Q: The target is BolA, a bacterial DNA-binding transcriptional regulator, with this sequence: MTTTTTRKDSIQSKLLHALAPVHLDVENESRMHSVPVGSETHFKVLVVSEAFRGLSPVERHRRVNEILREEFRAGLHALTIRAMTPDEWERQGGAGFQSPACLGGSKADPGAKSG

The starting binder is a nanobody: QVQLVESGGGLVQAGGSLRLSCAASGNVFSGNTVGWYRQTPGSQRELVATIRFTGSNTAGNTNYVDSVKGRFTISGDNAKNTVYLQMSSLKPEDTAVYYCNLEIYNDGYFEFSMYWGQGTQVTVSS

Where does it sit?

A: Its CDR3 loop pairs backbone to backbone with the target strand around L79 to A83, and reaches helix residues including H61 and E88. Numbering is sequential along each chain, not by an antibody scheme. All structures and outcomes here are computed, not measured.

Q: In CDR3, G108 grazes target Q92, E111 forms salt bridges with target K44 and R82, and F112 rests against target H61 and I81. Does G108T+E111Y+F112T improve predicted binding?

A: No, it is a large regression, with no reliable placement on the target. Losing the salt bridges, the aromatic packing or both could be responsible.

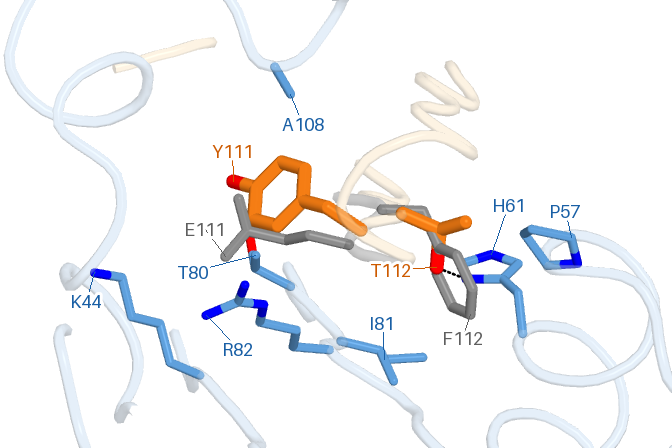
E111Y+F112T near target K44, H61, I81 and R82, with old side chains gray, new ones orange and target residues blue. Throughout, dashed lines are the polar contacts of just the one model drawn; only those that persist from model to model count as bonds in the text.

Q: Binder Y115 lies against target A78. Evaluate G108D+F112D+Y115V: better, worse or equivalent?

A: A far worse binder, as predicted. Its position is uncertain, but aspartate at 112 plausibly puts a charge where the target offers nonpolar contact.

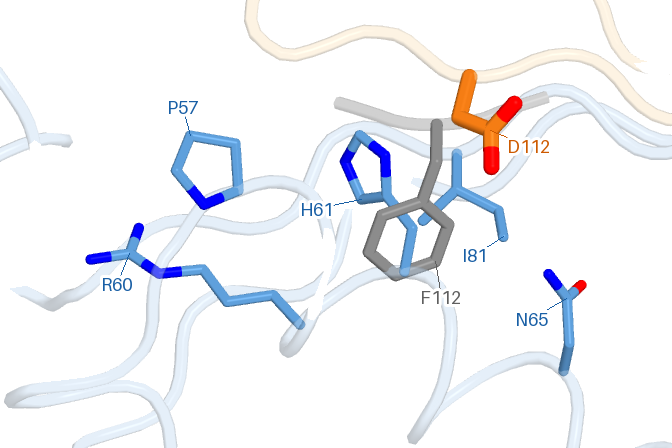
F112D near target R60, H61 and I81.

Q: Binder S113, near the salt-bridging E111, hydrogen-bonds to target T80. Claim: E111D+S113T+Y115L binds better than the start. Agree or disagree?

A: Disagree; it is predicted to bind worse, so the start stays. No dependable contacts explain this, though the shorter aspartate might reach target K44 and R82 less easily.

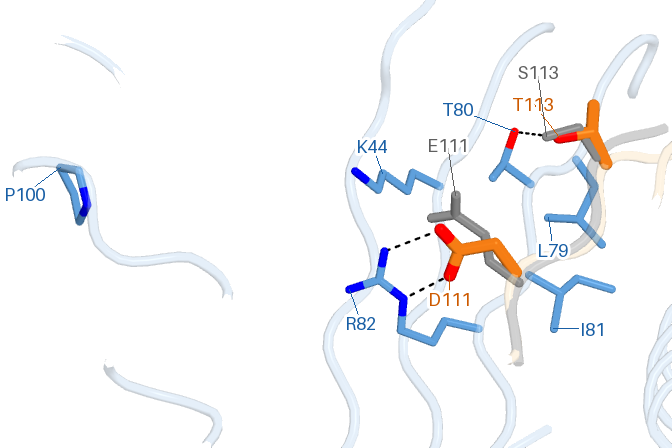
E111D+S113T near target K44, T80 and R82.

Q: Binder Y105 contacts target V58, Y109 brushes target R82, and F110 lies against target M84 and E88. Does Y105I+Y109R+F110Y+F112V improve predicted binding?

A: Yes, an improvement, and all four mutations carry forward. Y110 adds contact with target Q92, while V112 keeps the backbone bond to target I81. Tyrosine's extra reach and valine's preference for strands may help, though neither is isolated. There are apparent costs: I105 only skims target V58, E111 loses its salt bridges, and R109, whose backbone bonds to target R82, brings positive charge near that residue and target K44.

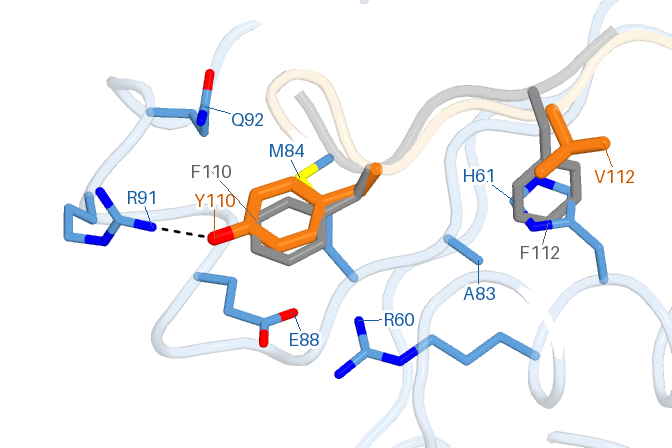
F110Y+F112V near target H61, M84, E88 and Q92.

Q: Binder M114 nestles against target N65 and F72, while G108 and S113 still meet target Q92 and T80. Evaluate G108R+S113T+M114N: better, worse or equivalent?

A: A far better binder in the prediction, and now the best design so far. R108's backbone hydrogen-bonds to target Q92, T113 keeps the bond to target T80, and N114 gains one to target H61. The added bonds and threonine's strand preference may together steady the pairing.

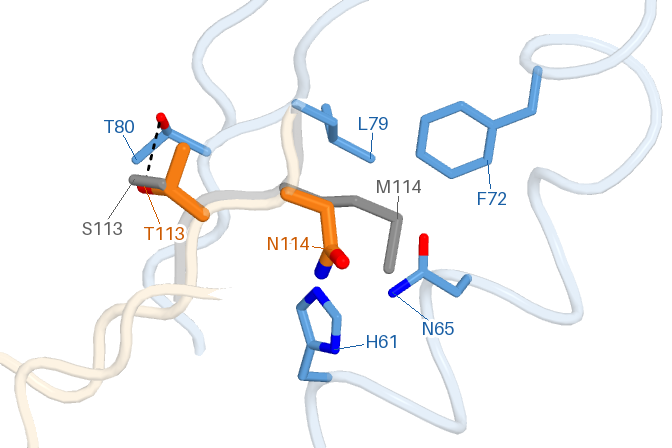
S113T+M114N near target H61, N65, F72 and T80.

Q: Binder R109 and V112 bond through their backbones to target R82 and I81, and N114 bonds to target H61. Claim: R109Y+V112P+N114R beats the best design so far. Agree?

A: Disagree; predicted binding is far worse, and no clear arrangement emerges. Proline lacks the backbone hydrogen used in strand pairing, making it a likely contributor.

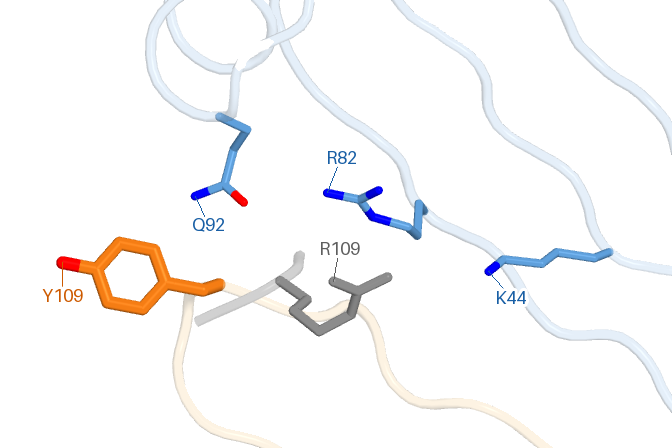
R109Y laid onto the earlier design's pose, near target K44, R82 and Q92.

Q: Binder I105 skims target V58, and Y110 contacts target M84, E88 and Q92. Does I105W+Y110I+N114Y improve predicted binding?

A: No, a large regression. The new contacts are uncertain, but removing the ring at 110 and replacing the compact amide at 114 may both spoil the fit.

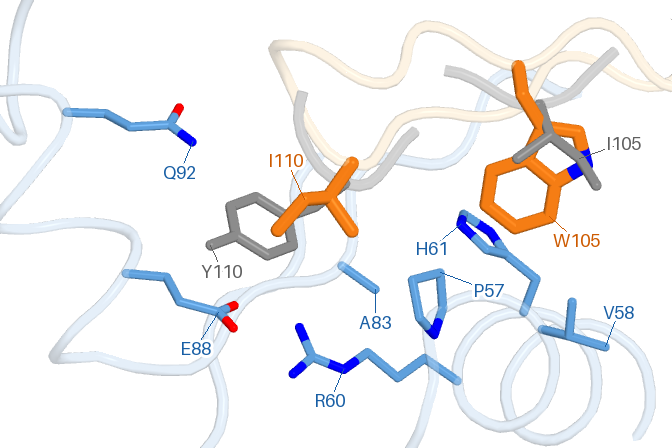
I105W+Y110I near target V58, A83, E88 and Q92.

Q: G55 and T58 in CDR2 make no lasting target contact, and D107 in CDR3 grazes target P57. Evaluate G55A+T58K+D107Y: better, worse or equivalent?

A: A better binder by prediction, and all three mutations are kept. Y107 settles against target P57, while A55 and K58 still lack steady contacts. Aromatic rings stack well on proline, so Y107 is the likeliest explanation, although it is not tested alone.

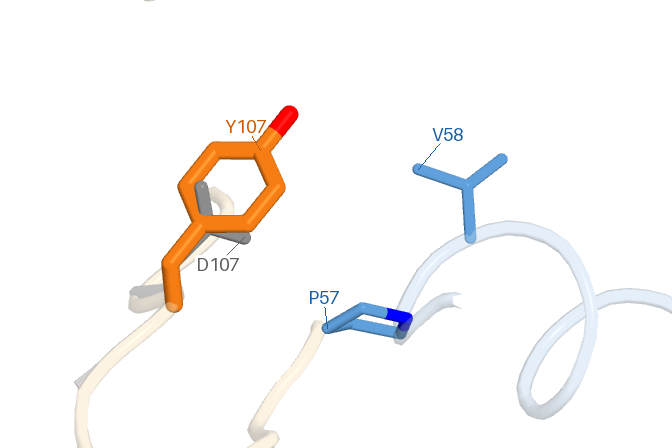
D107Y near target P57 and V58.

Q: Binder R108 and Y110 both meet target Q92, and V112 now touches target P57 and H61. Claim: R108K+Y110H+V112L is a better binder. Agree or disagree?

A: Disagree; it is expected to bind far worse, and cannot be placed reliably. These mutations look mild, but histidine offers less surface than tyrosine, and leucine may suit the strand less than valine.

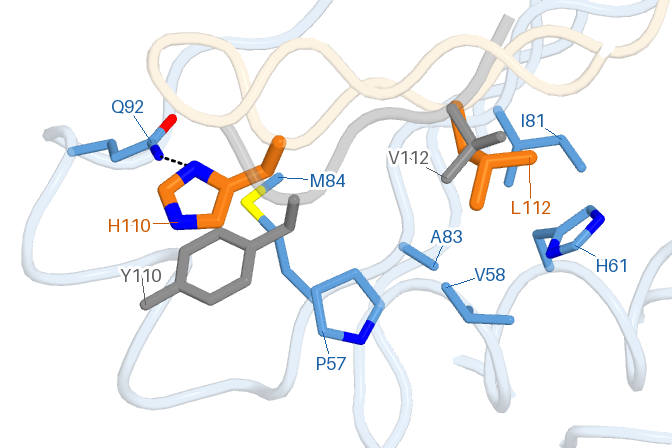
Y110H+V112L near target P57, H61, I81 and M84.

Q: Binder N106 has no steady partner, V112 pairs with target I81, and T113 bonds to target T80. Does N106D+V112F+T113S improve predicted binding?

A: No, a large regression. Yet F112 contacts target R60, H61, I81 and A83, S113 keeps its hydrogen bond, and D106 stays free. The contacts don't explain the loss; possibly valine and threonine, which branch near the backbone, hold the strand's shape better.

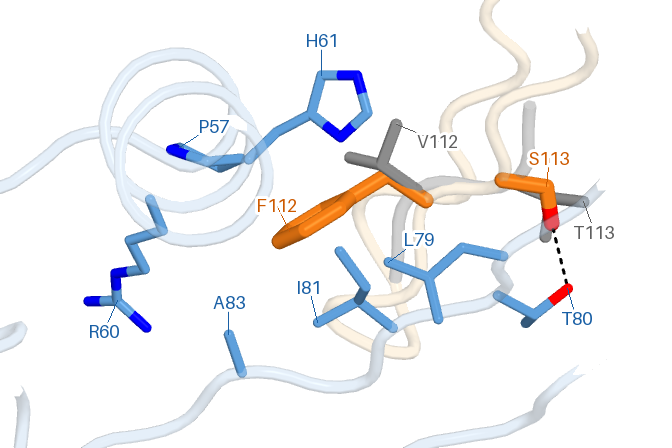
V112F+T113S near target R60, H61, T80 and I81.

Q: Binder R109 now touches target R82 and S99 and bonds to target F97's backbone, while both its neighbors meet target Q92. Evaluate R108L+R109L+Y110N: better, worse or equivalent?

A: A far worse binder, as modelled, with no trustworthy placement. Leucine cannot make arginine's side-chain hydrogen bond, and asparagine lacks tyrosine's broad ring; either could matter.

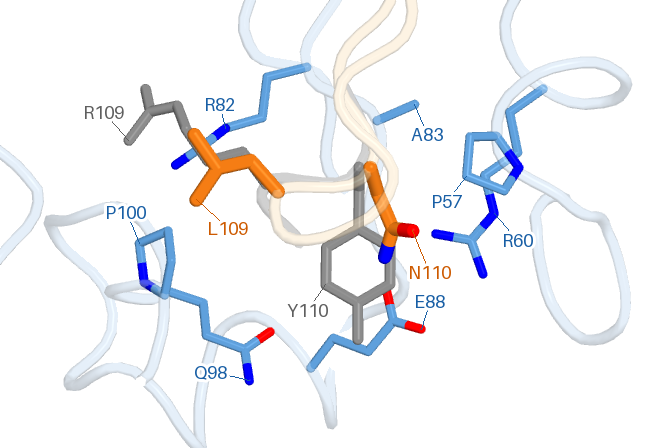
R109L+Y110N near target R82, A83, E88 and Q98.

Q: Binder I105 and Y115 touch target V58 and A78, while Y110 and N114 pair with the backbone of target A83 and L79. Claim: I105V+Y110P+N114I+Y115K binds better. Agree?

A: Disagree; this mutant is predicted to bind far worse. Its contacts are unresolved, but proline could interrupt the pairing, and isoleucine's side chain cannot hydrogen-bond to target H61.

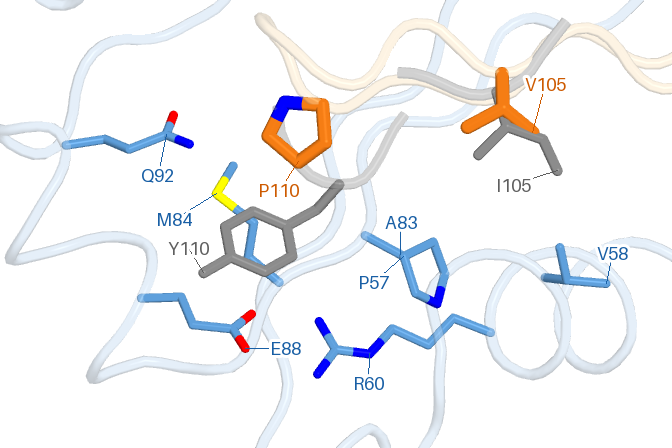
I105V+Y110P near target V58, A83, M84 and E88.

Q: Binder E103 brushes target H61, which is also N114's partner; Y107 rests on target P57, and T113 on target T80. Does E103N+Y107R+T113L+N114R improve predicted binding?

A: No, a large regression, without a convincing bound arrangement. Giving up the ring at 107 and the short polar side chains at 113 and 114 probably removes several supports at once.

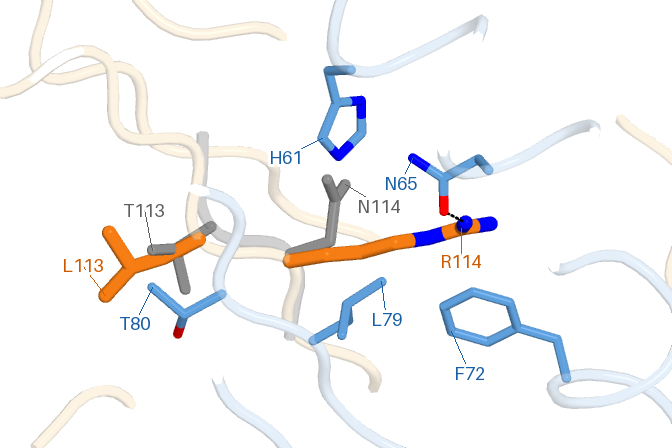
T113L+N114R near target H61, N65, F72 and T80.

Q: Binder E111 lies against target T80 and R82, sharing the latter with R109. Evaluate E103V+R109V+E111D: better, worse or equivalent?

A: Far worse in predicted binding. The geometry is uncertain, but valine at 109 cannot reproduce arginine's bond to target F97, and a shorter acid at 111 may pack less well.

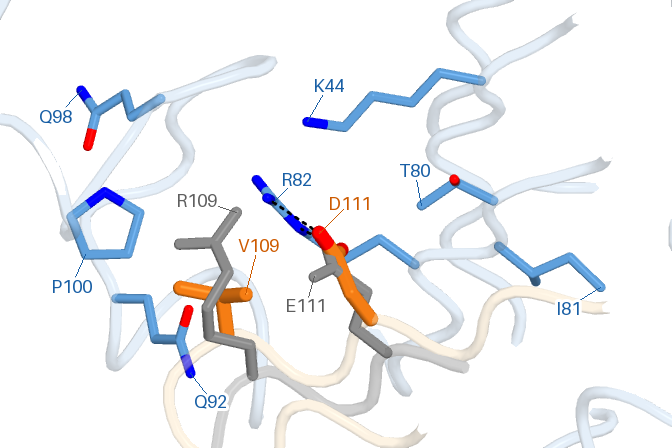
R109V+E111D near target K44, T80 and R82.

Q: Binder R109 reaches the target loop at F97, while V112 and N114 both meet target H61. Claim: R109L+V112A+N114W binds better. Agree or disagree?

A: Disagree; computed binding is far worse. L109 merely grazes target R82, and A112 loses target P57. W114 packs broadly against target H61, N65, L79 and I81, but without the H61 hydrogen bond. Binder E111 regains a salt bridge with target R82, yet the losses apparently outweigh the gains.

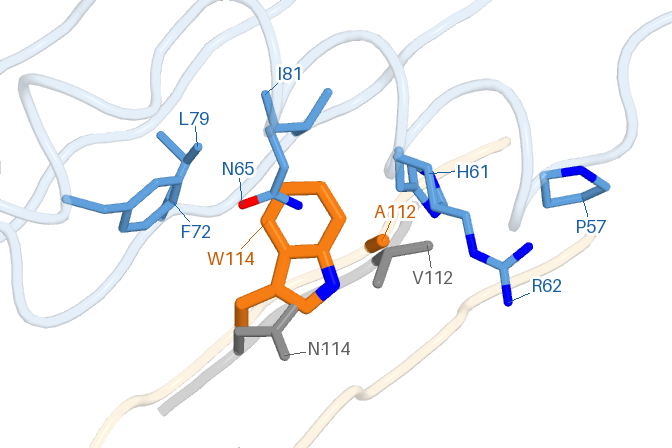
V112A+N114W near target P57, H61, N65 and I81.

Q: Binder Y107 contacts target P57, Y110 target M84, E88 and Q92, and Y115 target A78. Does Y107F+Y110D+Y115A improve predicted binding?

A: No, a large regression, leaving the placement in doubt. Two aromatic rings disappear, and aspartate at 110 may be repelled by target E88.

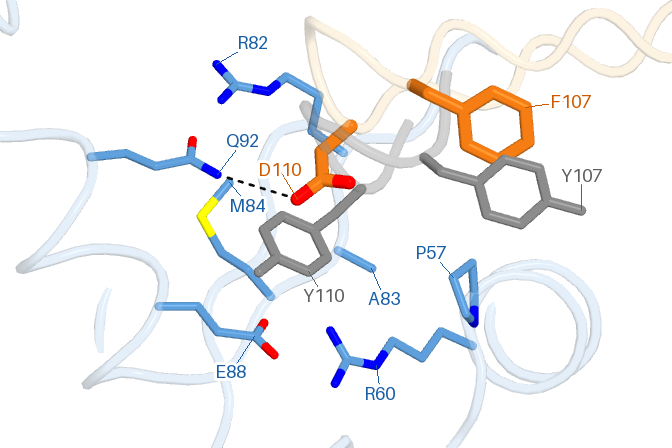
Y107F+Y110D near target P57, M84, E88 and Q92.

Q: Which design comes out best overall?

A: The one carrying G55A+T58K+Y105I+D107Y+G108R+Y109R+F110Y+F112V+S113T+M114N. It is predicted to bind far better than the start, with a confidently modelled interface.

Its sequence is: QVQLVESGGGLVQAGGSLRLSCAASGNVFSGNTVGWYRQTPGSQRELVATIRFTASNKAGNTNYVDSVKGRFTISGDNAKNTVYLQMSSLKPEDTAVYYCNLEIINYRRYEVTNYWGQGTQVTVSS

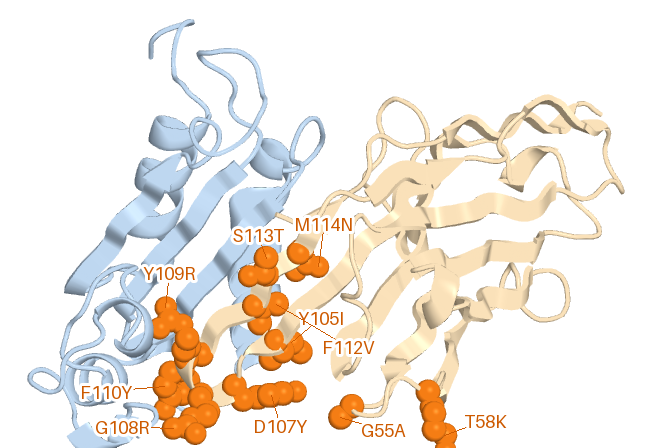
The final complex, with the target pale blue, the binder pale orange and side chains that differ from the start as orange spheres.

Q: What does this target want from a binder?

A: The predictions favor a CDR3 that lies alongside the target's strand, with binder positions 110, 112, 114 and framework W116 bonding to the backbone of target A83, I81, L79 and H77. Along that stretch they favor tyrosine at 110 against target M84, E88 and Q92, compact valine at 112, threonine at 113 for target T80, and asparagine at 114 for target H61.

Around it, the favored design has an aromatic ring at 107 on target P57, arginines at 108 and 109 near target Q92 and F97, and the original E111 and Y115. The predictions argue against proline in the paired stretch, smaller residues at 110, acids at 110 or 112, and bulky residues at 114. Extra packing or a salt bridge does not guarantee a gain. Because every mutant combines mutations, these preferences for single positions remain inferences.